Side-chain replacements in a minibinder against an Aquiflexum protein

Our target was a putative toxin-antitoxin system antitoxin component of the TIGR02293 family, from Aquiflexum.

Target sequence: MKNYQDILDILGKDQFTFKVEEPLDFYVVADKGLAASVLQNFKASFSLGLSQIATILSSSEPTLYRRIKENKSLPKQEAIKLLEATDLFIYGEEVFGNREDFFKWTELPNTALGGLKPMEVIGYPEGISKVRDLLTRIEYNIYS

Starting minibinder: SLLSKMLRFLAQVGPDMPEEVRKAARKAEKALKKFKEKAAEGDDEEVAEASKELRFKFFQFLSELQ

Computed backbone of the complex, before any changes:
């Protein structure tokens, strides 16, 4: 069963538009509504700039700023991406053993990503899956 | 130990490996040399920093090894 509590701790249980009573299903959570104010918690938790978050969500800074100010539910696609990115970052920090090294790694070009940085790739279709694959390779080689 | 794994993986890098893998291996080897120097001469903070850099370079190398 997926450890749902870590994601809730990062994004803030008080910011969900409904009570969560089942194991985490990113589609279900996004469909029920995720308040835009969780963007502030996401930003603070990972020390990200709004520009980076816009890239992750395939959005823009003005749009994200407006969503936070209005504090309405995120569009489903942005909510799903935010949940997926949060999950990815938790996993990456675990693999690297610390947050600083994981995020440092995300800023280095990688030939498995065509010379792009992991942080850039996260915003692309299937990008989170590709970055997760790299993290899995590191984990396997460390623990095999 | 992690150091033993580092040495085994770095030893597998030959001239037939992709250039990016060889470059990452050279960076990890340089970090290993620095770590050994600091372990012999450095204070605890210098050794810890060199160890952290070595581990990071090795993880970067592993991400390129595929």
């Amino acid at each position: 069963m997926k450890n749902y509590q870590d994601i809730l701790d990062i994004l803030g249980k008080d910011q969900f538009t409904f009570k969560v009573e089942e194991p985490l299903d990113f589609y279900v959570v996004a469909d029920k509504g995720l308040a835009a104010s969780v963007l502030q918690n996401f930003k603070a938790s990972f020390s990200l700039g709004l520009s980076q978050i816009a890239t992750i969500l395939s959005s823009s800074e003005p749009t994200l700023y407006r969503r936070i100010k209005e504090n309405k539910s995120l569009p489903k696609q942005e909510a799903i991406k935010l949940l997926e990115a949060t999950d990815l970052f938790i996993y990456g920090e675990e693999v690297f053993g610390n947050r600083e090294d994981f995020f440092k790694w995300t800023e280095l070009p990688n030939t498995a990503l065509g010379g792009l940085k992991p942080m850039e790739v996260i915003g692309y279709p299937e990008g989170i899956s590709k970055v997760r694959d790299l993290l899995t390779r590191i984990e396997y080689n460390i623990y095999s | 130990s992690l150091l033993s794994k580092m040495l085994r993986f770095l030893a597998q890098v030959g001239p037939d490996m992709p250039e990016e893998v060889r470059k990452a291996a050279r960076k990890a080897e340089k970090a290993l040399k620095k770590f050994k120097e600091k372990a012999a001469e450095g204070d605890d903070e210098e050794v810890a920093e060199a160890s952290k850099e070595l581990r990071f370079k090795f993880f970067q190398f592993l991400s390129e090894l595929q």

Every structure and every effect on binding was a computational prediction, and nothing was measured.

We began with Q to S at binder position 66, and this variant was predicted to bind about as well as the start. The glutamine, at the binder's tail, had rested against target R137, while serine found no lasting partner. That contact seemed dispensable, and the start remained our reference, the best design so far.

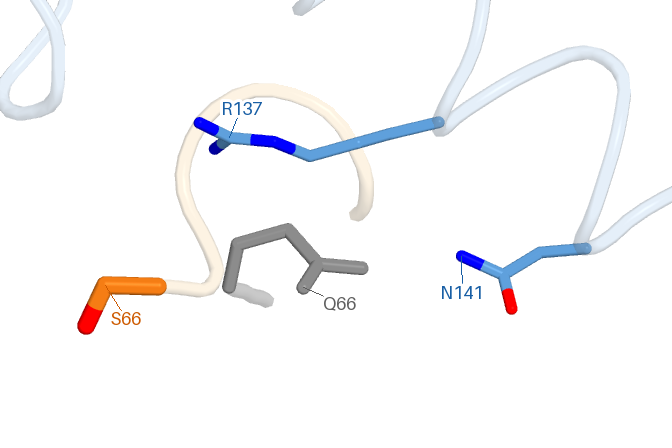
Q to S at position 66 near target R137 and N141, with the old side chain gray, the new one orange and target residues blue. Each close-up shows one of several predicted models, with close polar atoms joined by dashes; a bond that most other predictions lack is treated as absent in the text.

The second trial evaluated K to R at position 52, and this binder was predicted to bind more strongly. In the binder's third helix, lysine had grazed target E100 and D101, and arginine only grazed D101, so the contacts did not explain the gain. R52 entered the reference.

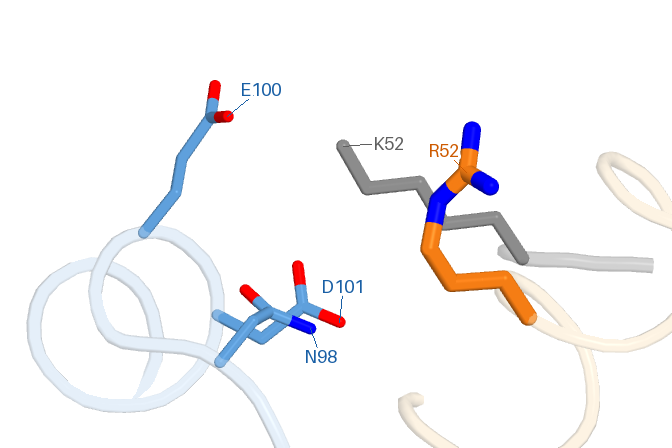
K to R at position 52, with target N98, E100 and D101.

With Q to P at position 66, the complex was expected to be more stable. Proline gave up target R137, but binder R52 gained a salt bridge to target D101, binder L62 met target I138, and the backbone of binder L65 hydrogen-bonded to R137. Since serine had brought no benefit, proline's rigidity may have settled the end of the helix. We carried P66 forward.

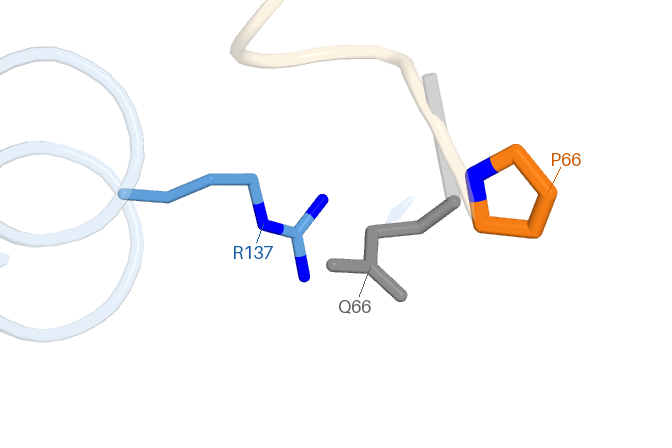
Q to P at position 66, with target R137.

F to V at position 9 was, by prediction, a probable wash. In the binder's first helix, the ring had lain against target N141, which valine scarcely reached. Other contacts shifted, including loss of binder R52's salt bridge, with little apparent net cost. The reference kept F9.

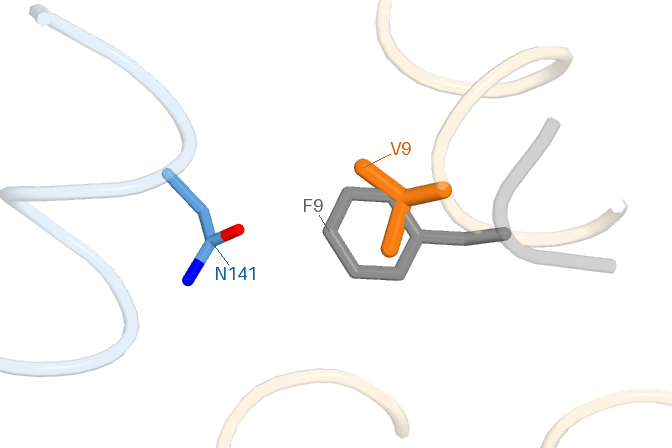
F to V at position 9, with target N141.

For the variant with E to D at position 64, modelled binding was about the same. Glutamate, late in the third helix, had leaned on the target loop at N110 and T111 and hydrogen-bonded to T111. The shorter aspartate bonded to N110 and the T111 backbone, suggesting that either acid could serve this loop. We kept E64.

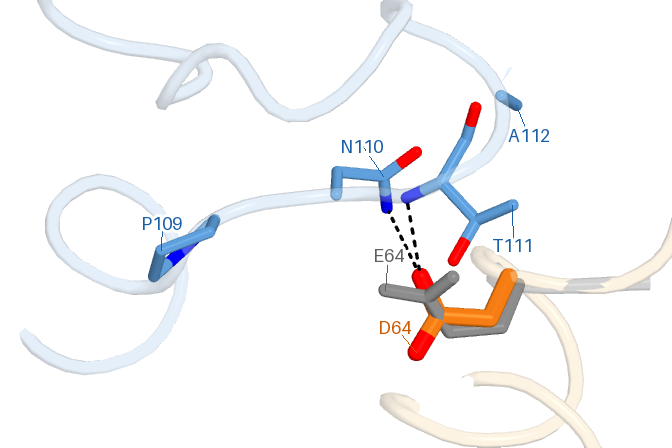
E to D at position 64, with target P109, N110, T111 and A112.

Next we evaluated R to D at position 52, and predicted binding was weaker than the reference's. Arginine had paired with the acidic target residues E100 and D101, whereas aspartate held neither and was plausibly repelled. The binder shifted, and its K5 and R55 lost hydrogen bonds to the target backbone. R52 stayed.

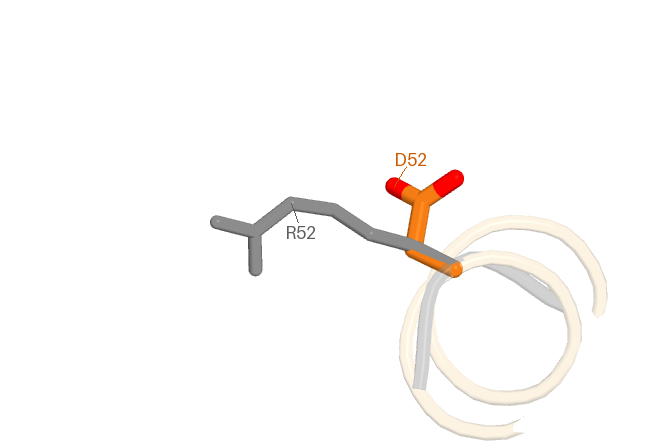
R to D at position 52, with the old binder laid onto the new pose.

Given R to W at position 55, the complex was expected to be far less stable. From the third helix, arginine had hydrogen-bonded to the backbone of target F96. The tryptophan variant could not be placed reliably, so I can only suggest that a bulky ring was a poor substitute for a flexible hydrogen-bond donor. We retained R55.

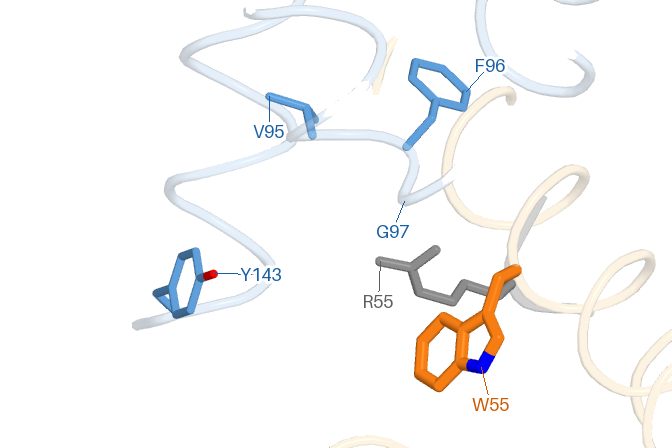
R to W at position 55, with target V95, F96, G97 and Y143.

F to E at position 56 was computed to be a probable large impairment. This third-helix ring had nestled among target F96, D101, K104, W105 and L108. Glutamate merely brushed K104, and the binder moved. A charge probably could not replace that broad nonpolar contact, and the replacement was dropped.

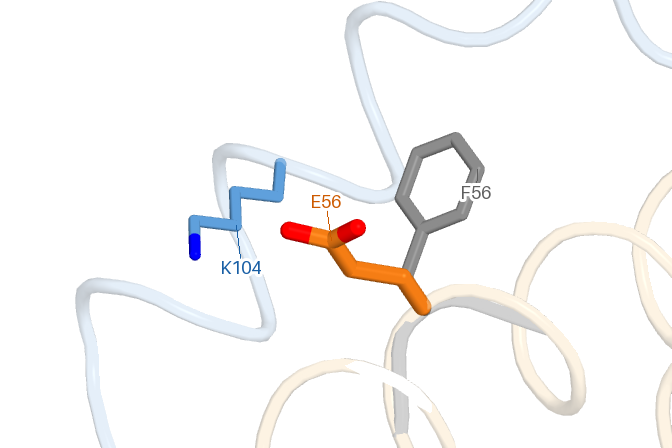
F to E at position 56, with target K104 and the old binder laid onto the new pose.

For the variant with P to E at position 66, predicted binding was far worse. Proline had no lasting target contact, and glutamate only skimmed target R137 despite their opposite charges. Binder S63 also lost its backbone hydrogen bond to target N110. Losing proline's restraint may have mattered, though these small changes hardly explained so large a drop. P66 stayed.

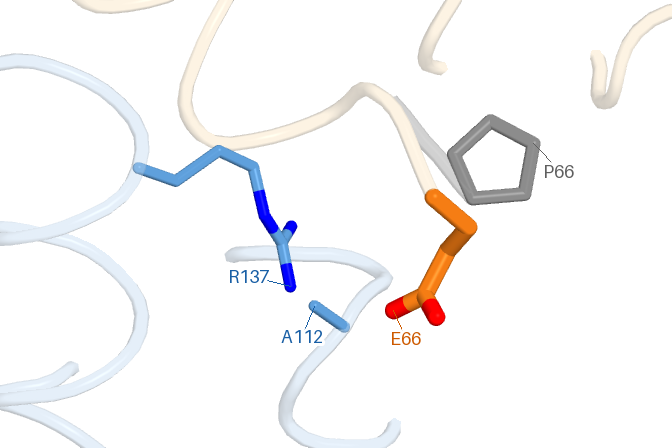
P to E at position 66, with target A112 and R137.

We then evaluated L to Q at position 62, and this binder was predicted to bind more weakly. Leucine, in the third helix, had pressed against target I138, N141 and I142. Glutamine hydrogen-bonded to N141 but left both isoleucines, and binder R52 lost its salt bridge. The new bond apparently did not repay these losses, so L62 remained.

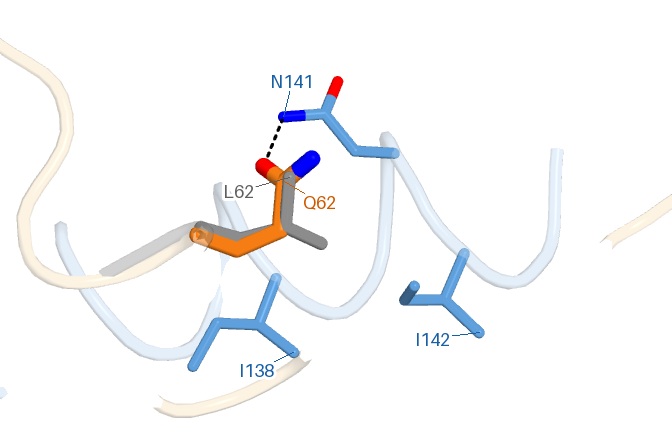
L to Q at position 62, with target I138, N141 and I142.

With E to S at position 41, the modelled complex was about as stable as before. Neither residue at this second-helix site engaged the target steadily, which probably explained the indifference. The reference was unchanged.

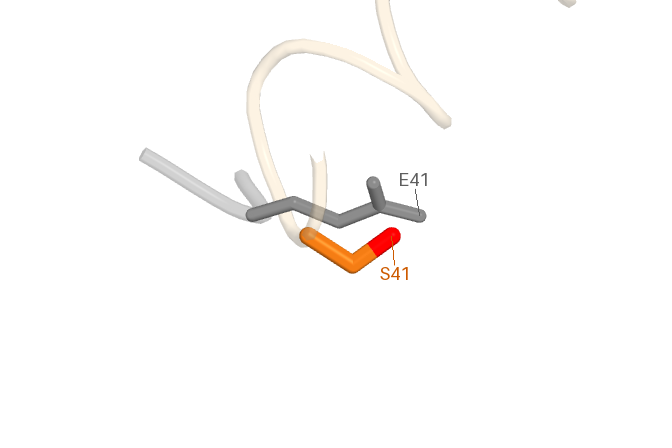
E to S at binder position 41.

F to I at position 56 came out of the prediction as a probable severe impairment. The ring had spanned the target patch around F96, W105 and L108, and with isoleucine no dependable binding arrangement emerged. Taken with the glutamate result, this suggested that the site needed the ring's size and flat shape as well as its nonpolar character. We kept F56.

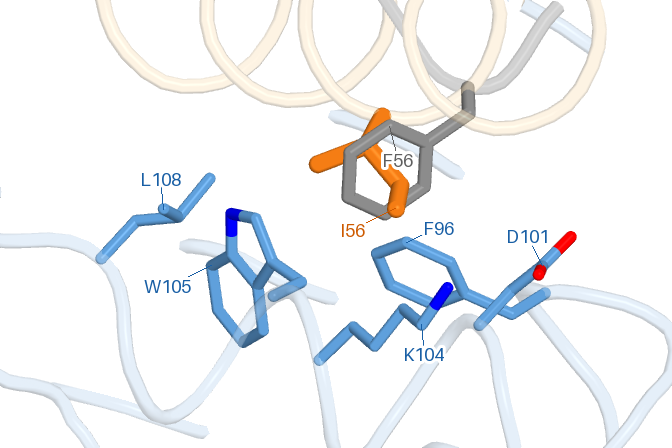
F to I at position 56, with target F96, D101, K104, W105 and L108.

For the variant with F to H at position 59, computed binding was far worse. This third-helix phenylalanine had sat against target F96, I138 and I142, and the variant's placement was uncertain. Histidine, though aromatic, was probably too small and polar for such oily neighbours. F59 stayed.

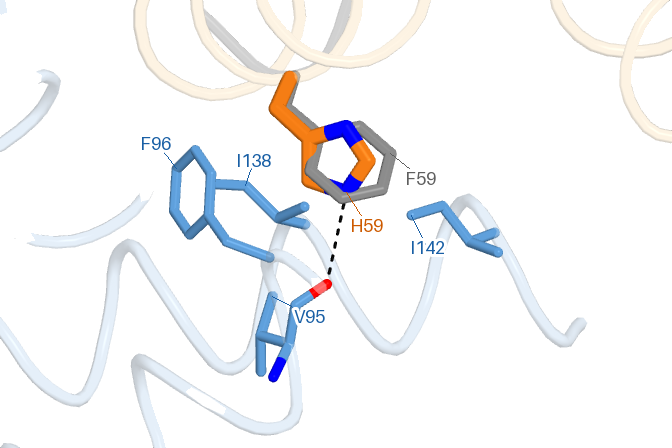
F to H at position 59, with target V95, F96, I138 and I142.

When we evaluated E to T at position 64, predicted binding was much weaker. Glutamate's hydrogen bonds to target T111 and its contact with N110 gave way to a faint touch on T111. Since aspartate had been tolerated, the loop seemed to favor a carboxylate, which short, branched threonine could not mimic. We retained E64.

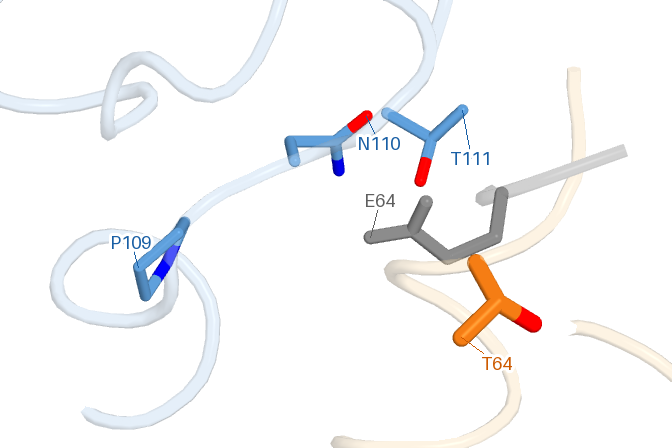
E to T at position 64, with target P109, N110 and T111.

Once the binder acquired K to G at position 5, the complex was expected to be less stable. Lysine had reached from the first helix to hydrogen-bond with the backbone of target N141, I142 and S144. Glycine offered no such contact and may also have loosened the helix. The reference kept K5.

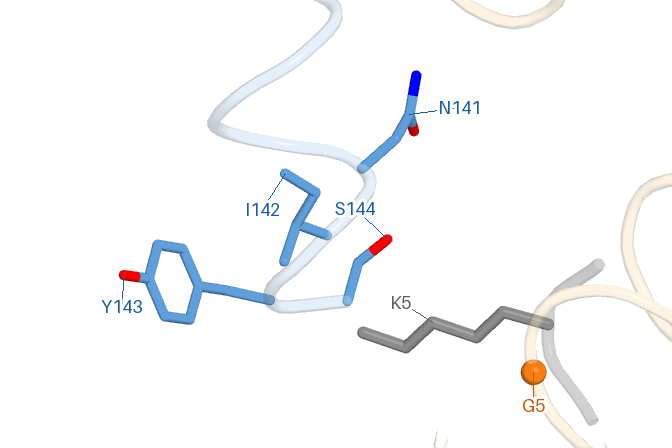
K to G at position 5, with target N141, I142, Y143 and S144.

S to L at position 63 was, by prediction, a probable major impairment. This third-helix serine had tucked against target W105 and I138 and hydrogen-bonded to W105 and N110. Leucine yielded no trustworthy model of the complex, perhaps because it crowded a tight spot while removing the hydroxyl. S63 remained.

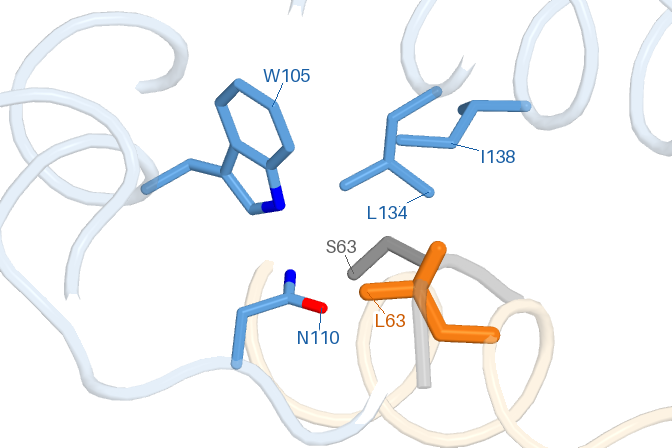
S to L at position 63, with target W105, N110, L134 and I138.

For the variant with Q to F at position 60, predicted binding was better. Glutamine, in the third helix, had hydrogen-bonded to target W105 and touched L108. Phenylalanine lay against both, and covering these nonpolar side chains seemed worth more than the lost bond. F60 joined the reference.

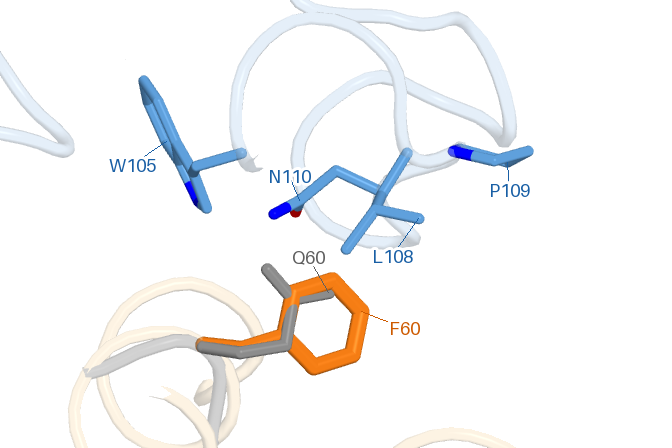
Q to F at position 60, with target W105, L108, P109 and N110.

We evaluated E to K at position 19, and this binder was predicted to bind about as strongly as the reference. Neither side chain at this second-helix site held on to the target, so the charge reversal presumably went unfelt. We kept E19.

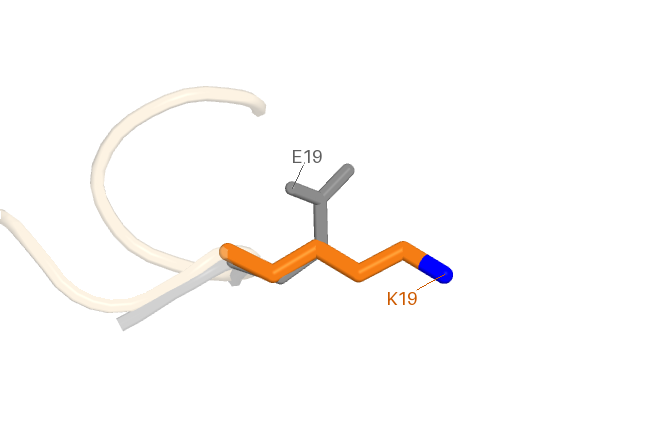
E to K at binder position 19.

The best design overall therefore carried K to R at position 52, Q to F at position 60 and Q to P at position 66. It was predicted to bind far better than the start, with a confidently modelled interface.

Final sequence: SLLSKMLRFLAQVGPDMPEEVRKAARKAEKALKKFKEKAAEGDDEEVAEASRELRFKFFFFLSELP

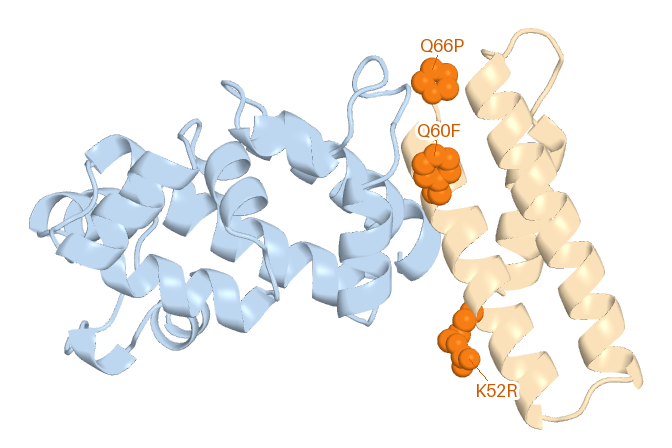
The whole final complex, with the target pale blue, the binder pale orange and the side chains that differ from the start as orange spheres.

So what did this target want? The predictions favored an interface carried by the binder's third helix, with aromatic rings at 56, 59 and 60 and leucine at 62 covering target F96, W105, L108, I138 and I142. Around that core, they favored a small hydroxyl at binder position 63, an acid at 64 for the target's N110 and T111, and long hydrogen-bond donors at 5 and 55 for the target backbone. They also preferred arginine at binder position 52, facing the target's acidic patch, and proline at 66.

Valine at binder position 9 and the replacements at 19 and 41 made little predicted difference. What the predictions told us to avoid in the binder was an acid at 52 or 66, polar replacements at 56, 59 or 62, isoleucine at 56, tryptophan at 55, leucine at 63, threonine at 64 and glycine at 5.